Client: My target is an Rrf2 family transcriptional regulator from Candidatus Nealsonbacteria.

Target sequence: MRISKKTQYGLRAMIHIAKNGKKSLKEIAKAENISVDFLEKILKDLQSNGLLVSKKGSSGGYSLARKPEKIYAGEIVETLEGIVPVECEGCQMARICSSKNIWDDVKDSLQETLYSKTLKDLIK

Starting nanobody, numbered sequentially like the target: EVQLVESGGGLVQAGGSLRLSCAASGSISSIVVTGWYRQAPGKQRVVVASIFAGGFTLYSNSVKGRFTISRDNAKNTVYLQMNSLKPEDTAVYYCWLLDRGSDDYWGQGTQVTVSS

Here is the predicted structure of the unmutated complex.
């Protein structure tokens, strides 16, 4: 199991904005040492899924769409990673798959951890 | 604007069951999470159970294994099945909905009283 760079960088960007307020793409990229092109794609995904809002202009940038205590870590991770990386999703016989129970348990544990934490919990 | 209407509260003996319902109406664009809070006399309102847009559920430790939250998207209704009720479950139960536009909506509350 591994978390993509997209997800790792997106979570760091969200934490940065939560700590520091509205920031431009370039400011976040510099602060977090992420390429501007890659970060732009990440921030657009977060914006289109209702986690960030953006303003244009010289005073523009990205800010959180909701207060940090109302943004769940699970929302961020599932937006960027998609469905949990441990699945027997293409298996038509998943109900009779001998290993399905352990992967369901792992998936449930990951979701419980991610949805029990908000962005406010992460900004420490 | 969203309106939340709770029902299903009442008086029940310890060990009994109740099912709470919360019907949502109005302009529901995108739900982040919906669920139930409760407030016992003289205490703060605390979370009981939550269900997220993707279907994942969370429960407070005090109700795990006894309460089940579920959602009927066709009816815009969320349910709380409360089994093995205890006197300490006595509270006003509030339905709650967080919309993607950062609006919190609350129901008026329904009383649940569990007698010993």
């Amino acid at each position: 199991m591994r978390i993509s760079k997209k997800t790792q960088y997106g979570l760091r960007a969200m934490i940065h904005i939560a700590k520091n307020g509205k920031k431009s793409l370039k400011e976040i990229a510099k602060a977090e040492n992420i390429s501007v092109d890659f970060l732009e794609k990440i921030l657009k995904d977060l914006q289109s899924n209702g986690l960030l809002v953006s303003k244009k202009g010289s005073s523009g940038g990205y800010s959180l769409a909701r207060k940090p205590e109302k943004i769940y870590a699970g929302e961020i991770v599932e937006t960027l990673e998609g469905i949990v990386p441990v699945e027997c999703e293409g298996c038509q016989m998943a109900r009779i798959c001998s290993s399905k129970n352990i992967w369901d348990d792992v998936k449930d544990s990951l979701q419980e951890t991610l949805y029990s934490k908000t962005l406010k919990d992460l900004i420490k | 604007e969203v309106q939340l209407v709770e029902s299903g509260g009442g008086l029940v003996q310890a060990g009994g069951s109740l099912r709470l319902s919360c019907a949502a109406s109005g302009s529901i664009s995108s739900i982040v999470v919906t669920g139930w809070y409760r407030q016992a006399p003289g205490k703060q309102r605390v979370v009981v159970a939550s269900i997220f847009a993707g279907g994942f559920t969370l429960y407070s430790n005090s109700v795990k294994g006894r309460f089940t939250i579920s959602r009927d998207n066709a009816k815009n209704t969320v349910y709380l099945q409360m089994n093995s009720l205890k006197p300490e479950d006595t509270a006003v139960y509030y339905c709650w909905l967080l919309d993607r536009g950062s609006d919190d909506y609350w129901g008026q509350g329904t009383q649940v009283t569990v007698s010993s």

Consultant: All structures and binding effects here are computed predictions, with no measurement behind them.

Client: The first candidate has arginine in place of Leu98, lysine in place of Arg100 and asparagine in place of Asp104, all in the binder's CDR3. Leu98 rests against target Arg66 and Lys70, Arg100 touches target Gly50 and hydrogen-bonds to Asn49's backbone, and Asp104 forms a salt bridge with Lys70. Would ordering it give me a better binder?

Consultant: No, a far worse one is predicted, with no reliable placement on the target. Adding positive charge and removing negative charge beside two basic target residues probably causes repulsion. The starting design remains our reference.

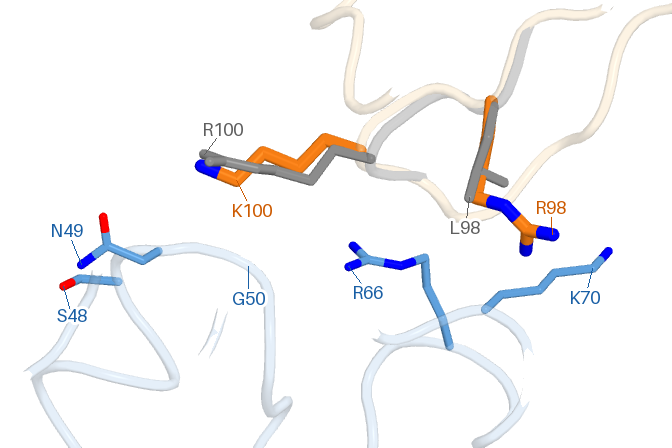
Arginine and lysine in place of binder Leu98 and Arg100, overlaid on the reference pose, with old side chains gray, new ones orange and target residues, including Asn49, Arg66 and Lys70, blue. Only one of the repeated predictions is pictured each time, with dashes for its possible hydrogen bonds; the text follows the consensus of the predictions, so the two can differ.

Client: Take glutamine in place of Val32, leucine in place of Phe52, tyrosine in place of Phe56 and leucine in place of Arg100. On the target, Val32 touches Glu75, Phe52 meets Tyr72 and Tyr115, and Phe56 lies against Gln111, Glu112 and Tyr115. Which is predicted to bind more tightly, candidate or reference?

Consultant: The reference, by a wide predicted margin. The candidate's binding position is uncertain. Disturbed aromatic packing may contribute, but no replacement is isolated.

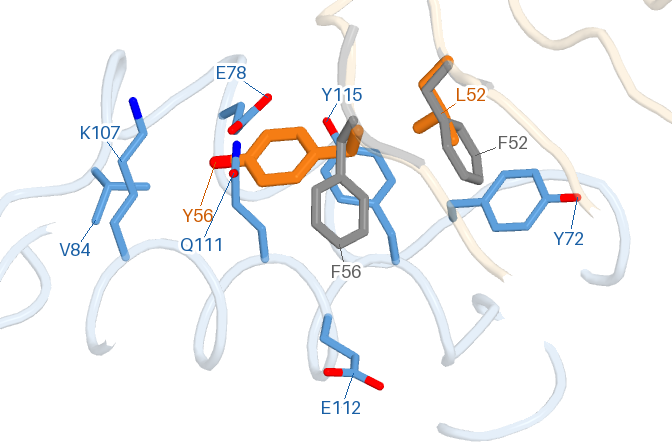
Tyrosine and leucine in place of Phe56 and Phe52, overlaid near target Tyr72, Gln111 and Tyr115.

Client: Rate glycine in place of Ala53, lysine in place of Leu58, alanine in place of Gly101 and glycine in place of Ser102. Leu58 touches target Glu112 and Tyr115, Ser102 touches target Arg66, and the others lack steady contacts.

Consultant: Beneficial, most likely, so all four enter the reference. Lys58 forms a salt bridge with target Glu112 and touches Ser116. Gly102's backbone hydrogen-bonds to target Lys70, and Ala101 grazes target Ala65 and Arg66. Arg100 loses target Gly50 but gains a backbone hydrogen bond with Arg66. Charge pairing and a better-seated CDR3 could both help.

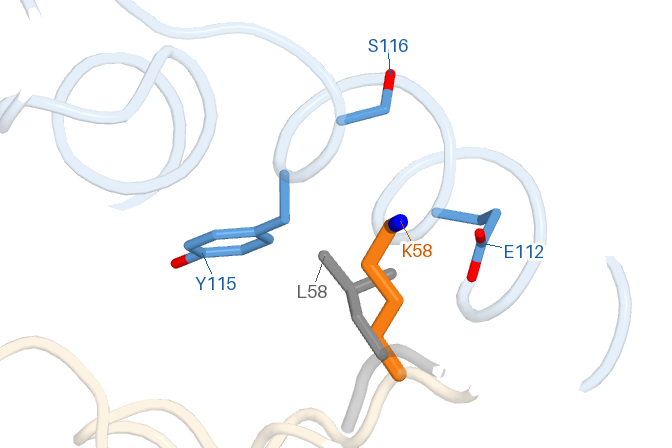
Lysine in place of Leu58, with target Glu112, Tyr115 and Ser116.

Client: Would I get a better binder with valine in place of Phe52, histidine in place of Phe56 and isoleucine in place of Ala101? Both phenylalanines contact target Tyr115, while Ala101 only brushes the surface.

Consultant: No, the prediction is much worse, with no convincing complex. Shrinking one phenylalanine and making the other polar plausibly weakens the hydrophobic cover over that tyrosine.

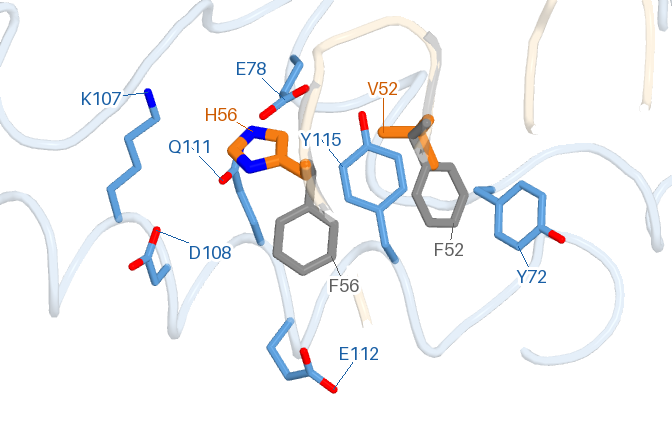
Histidine and valine in place of Phe56 and Phe52, overlaid near target Tyr72, Glu112 and Tyr115.

Client: Compare the reference with arginine in place of Lys58, phenylalanine in place of Leu98, glutamate in place of Asp99 and isoleucine in place of Arg100. On the target, Lys58 pairs with Glu112, Leu98 touches Lys70, Asp99 grazes Arg66, and Arg100 hydrogen-bonds with Asn49 and Arg66.

Consultant: The reference is expected to bind far more tightly. The candidate has no dependable contacts to explain this, though a bulkier residue 98 and a branched residue 100 might distort CDR3.

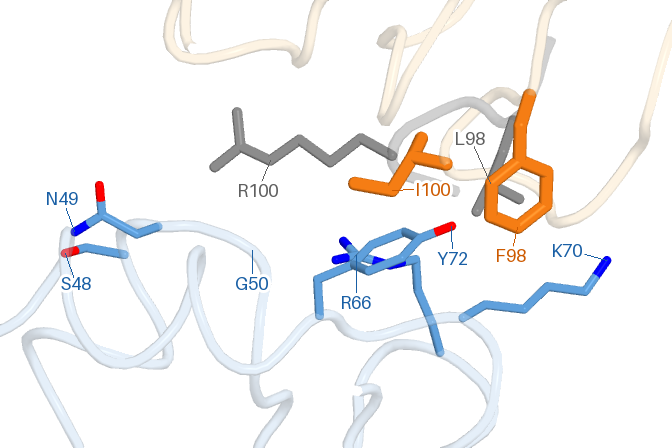
Isoleucine and phenylalanine in place of Arg100 and Leu98, with target Asn49, Arg66 and Lys70.

Client: Rate glutamate in place of Phe52, glutamine in place of Phe56 and tyrosine in place of both Asp99 and Ala101. The phenylalanines share target Tyr115, and the other two skim target Arg66.

Consultant: Very harmful, most likely; no clear binding mode emerges. Polar side chains are probably poor substitutes for buried rings, and the new tyrosines may crowd CDR3.

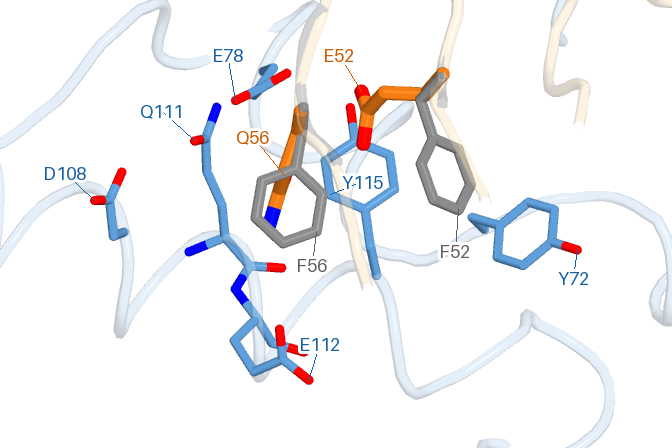
Glutamine and glutamate in place of Phe56 and Phe52, overlaid near target Tyr72, Glu78 and Tyr115.

Client: Would leucine in place of Phe56 and glutamine in place of Gly102 improve my binder? Phe56 lies along the target helix bearing Gln111, and Gly102's backbone bonds to target Lys70.

Consultant: No, modelled binding is far worse and the placement unreliable. Leucine keeps the hydrophobicity but lacks a flat ring, while glutamine restricts the backbone more than glycine. Either could matter.

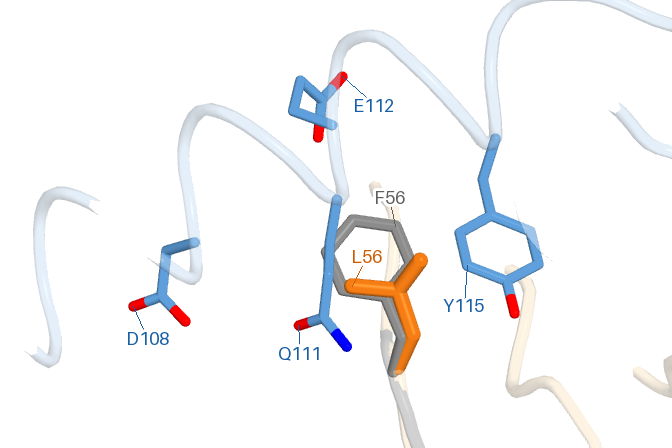
Leucine in place of Phe56, overlaid near target Gln111, Glu112 and Tyr115.

Client: Consider valine in place of Leu98, tryptophan in place of Arg100 and tyrosine in place of both Gly102 and Asp104. Arg100 engages target Asn49 and Arg66, and the rest meet target Lys70. Which design is expected to bind more tightly?

Consultant: The reference, by far, in the predictions. The candidate finds no settled position, perhaps because all three partners of that lysine change together.

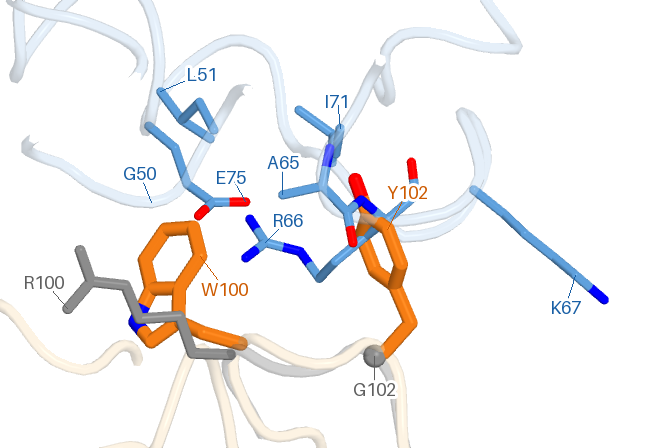
Tryptophan and tyrosine in place of Arg100 and Gly102, overlaid near target Gly50, Ala65 and Arg66.

Client: Rate leucine in place of Ala101, which grazes target Ala65 and Arg66, with asparagine in place of Asp104, the charge partner of target Lys70.

Consultant: Strongly harmful, most likely, leaving no trustworthy complex. Asparagine resembles aspartate in shape but cannot form the salt bridge. That is a plausible cause, although leucine's bulk is another.

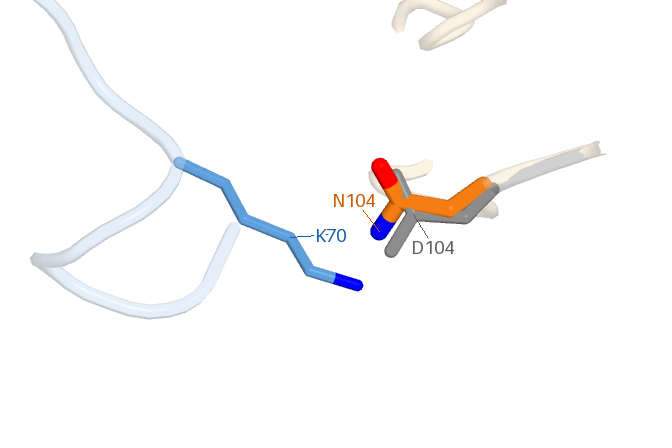
Asparagine in place of Asp104, overlaid near target Lys70.

Client: Would I gain by ordering glutamate in place of both Val32 and Arg100, histidine in place of Phe56 and glutamine in place of Asp104? Val32 now touches target Arg66 and Tyr72; the others' target partners include Asn49, Tyr115 and Lys70, respectively.

Consultant: No, expect a far worse binder, with no well-defined pose. Disrupting CDR2 packing and the CDR3 salt bridge together may loosen both sides of the interface.

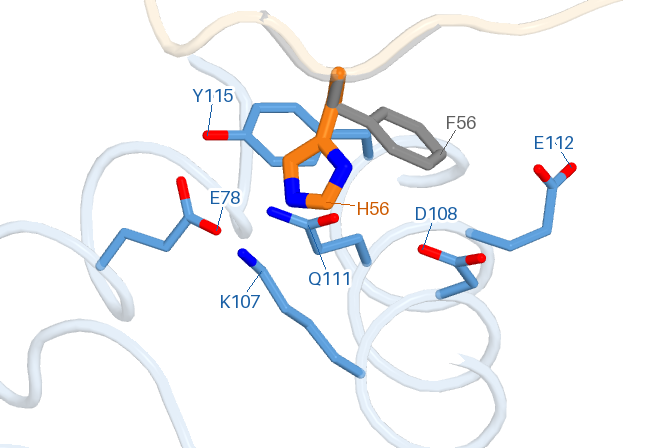
Histidine in place of Phe56, overlaid near target Gln111, Glu112 and Tyr115.

Client: Compare the reference with asparagine in place of Phe52, leucine in place of Arg100, glutamine in place of Gly102 and glutamate in place of Asp104. On the target, Phe52 contacts Tyr72 and Tyr115, Arg100 contacts Asn49 and Arg66, and the others hold Lys70.

Consultant: The reference is predicted to bind much more tightly, and the candidate cannot be placed reliably. Keeping the negative charge at 104 evidently does not rescue this combination.

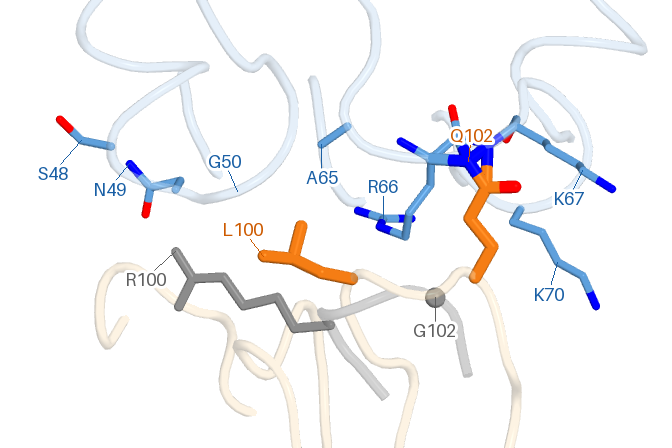
Leucine and glutamine in place of Arg100 and Gly102, with target Asn49, Arg66 and Lys70.

Client: Rate tryptophan in place of Phe52, beside target Tyr72 and Tyr115, with proline in place of Leu98, beside target Lys70.

Consultant: Very harmful, most likely, with no credible bound arrangement. Tryptophan may be too large despite being aromatic, or proline may deform the base of CDR3.

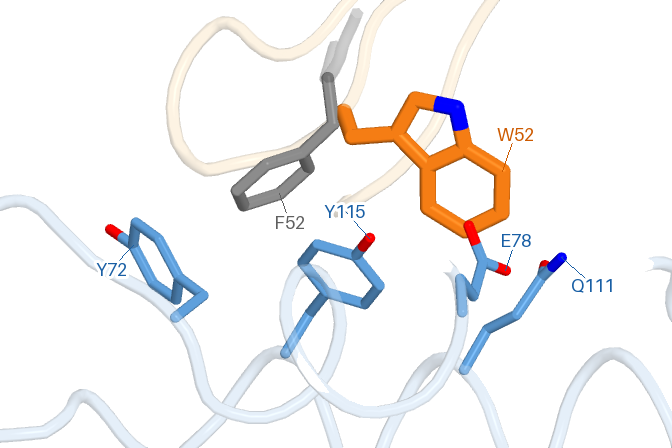
Tryptophan in place of Phe52, with target Tyr72, Glu78 and Tyr115.

Client: Would ordering asparagine in place of both Gly54 and Asp103 give me a better binder? Neither touches the target consistently.

Consultant: Yes, a better binder is predicted, and it becomes the reference. Asn54 in CDR2 hydrogen-bonds to target Glu78 and Tyr115, while Asn103 makes no steady contact. An amide can donate and accept hydrogen bonds, which seems to suit those partners, though removing the charge at 103 could also contribute.

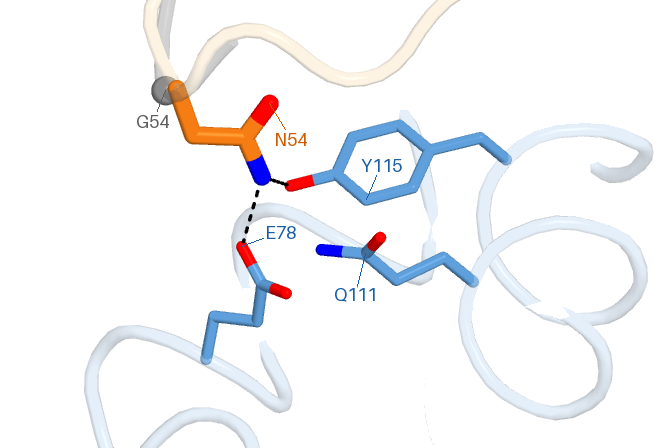
Asparagine in place of Gly54, with target Glu78, Gln111 and Tyr115.

Client: Which is predicted to bind more tightly, the reference or a candidate with methionine in place of Leu98 and phenylalanine in place of Gly102? Both existing residues contact target Lys70.

Consultant: The reference, by a large computed margin; the candidate's position is unresolved. Methionine is a fairly conservative replacement, so I suspect the ring at 102, where the loop may need to approach closely.

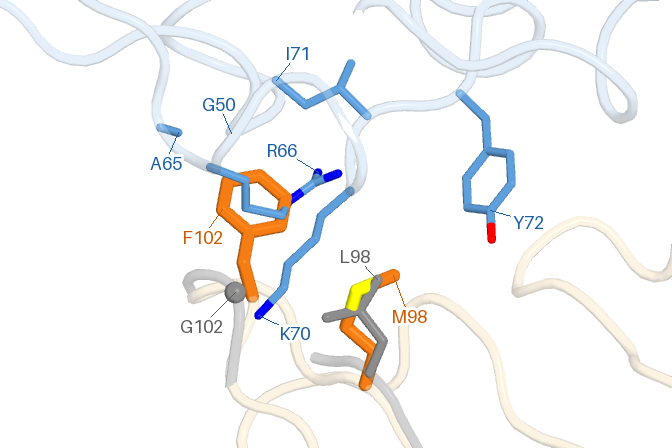
Phenylalanine and methionine in place of Gly102 and Leu98, overlaid near target Arg66 and Lys70.

Client: Rate alanine in place of both Ser29 and Ile31, with arginine in place of Lys58. The two CDR1 residues lack steady contacts, and in the current reference Lys58 only rests against target Tyr115.

Consultant: Beneficial, most likely, and all three join the reference. Arg58 forms a salt bridge with target Glu112 and lies against that residue, Tyr115 and Ser116. Its longer reach and broad charged group may allow pairing and packing together, although the alanines could help indirectly. The earlier loss involving Arg58 therefore probably reflects the accompanying CDR3 replacements.

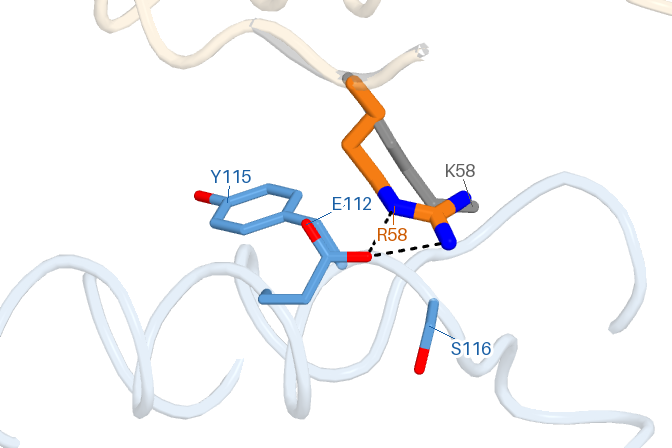
Arginine in place of Lys58, with target Glu112, Tyr115 and Ser116.

Client: Would valine in place of Thr34 and alanine in place of Gly53 give me a better binder? Neither existing residue has a lasting target contact.

Consultant: No, a roughly equivalent one is predicted, so the reference stays. The new residues also make no steady contact, which probably explains why these modest changes are tolerated.

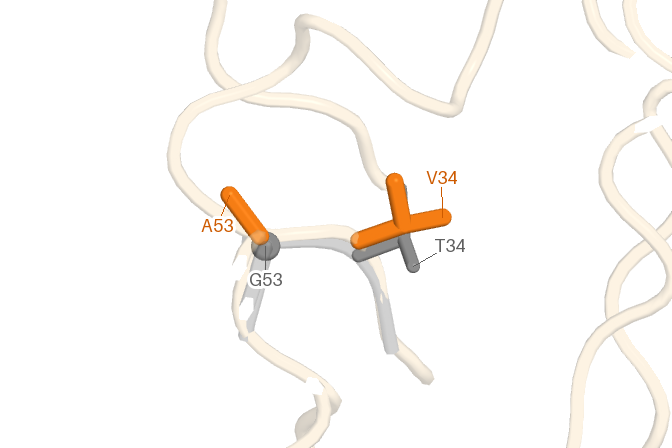
Valine and alanine in place of Thr34 and Gly53, with no target residue close enough to draw.

Client: Compare the reference with glutamate in place of both Val33 and Arg100, glycine in place of Ala101 and phenylalanine in place of Gly102. On the target, Val33 brushes Tyr72, Ala101 brushes Ala65 and Arg66, and Arg100 and Gly102 make backbone hydrogen bonds with Arg66 and Lys70.

Consultant: The reference is expected to bind far better, and the candidate gives no clear complex. Bulk at 102 is again suspect, as is the cost of partly burying a charge at 33.

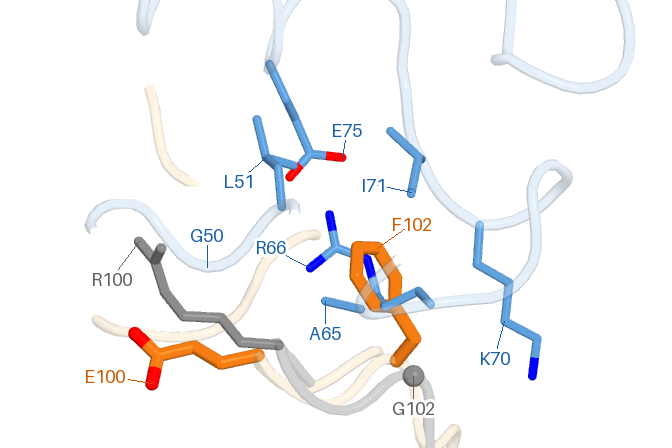
Phenylalanine and glutamate in place of Gly102 and Arg100, overlaid near target Ala65, Arg66 and Lys70.

Client: Rate leucine in place of both Val32 and Phe52, with glutamate in place of Asp104. On the target, Val32 touches Arg66 and Tyr72, Phe52 touches Tyr72 and Tyr115, and Asp104 pairs with Lys70.

Consultant: Severely harmful, most likely, without a dependable placement. Hydrophobicity and charge are preserved, suggesting that shape or length matters at one or more of these positions.

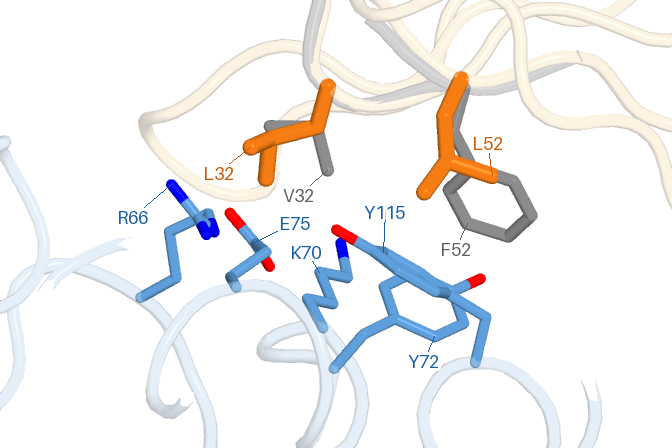
Leucine in place of Val32 and Phe52, overlaid near target Arg66, Tyr72 and Tyr115.

Client: Which design is best overall?

Consultant: The current reference, which carries Ala29, Ala31, Gly53, Asn54, Arg58, Ala101, Gly102 and Asn103. It is predicted to bind far better than the start, with a confidently modelled interface.

Final sequence: EVQLVESGGGLVQAGGSLRLSCAASGSIASAVVTGWYRQAPGKQRVVVASIFGNGFTRYSNSVKGRFTISRDNAKNTVYLQMNSLKPEDTAVYYCWLLDRAGNDYWGQGTQVTVSS

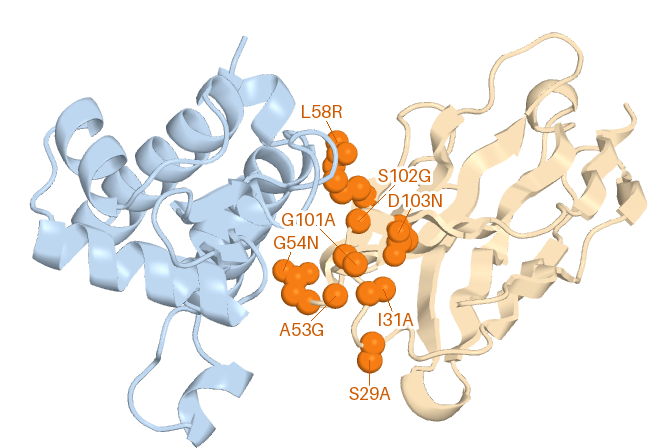
The final complex, with the target pale blue, the binder pale orange and side chains differing from the start as orange spheres.

Client: What does this target want from a binder?

Consultant: The predictions favor two groups of contacts. Around target Tyr115, they favor phenylalanines at binder positions 52 and 56, a hydrogen-bonding asparagine at 54 that also reaches target Glu78, and a positive side chain at 58 for target Glu112, with arginine in the best design.

Around target Arg66 and Lys70, they favor keeping the binder's compact Val32, hydrophobic Leu98 and short, acidic Asp104, along with the backbone hydrogen bonds involving Arg100 and Gly102.

They argue against replacing either phenylalanine, putting bulk at 102, or altering Val32, Leu98, Arg100 or Asp104, even conservatively. Every candidate combines replacements, so these individual preferences remain inferences. The predicted gains come from designs that preserve this core and add polar contacts beside it.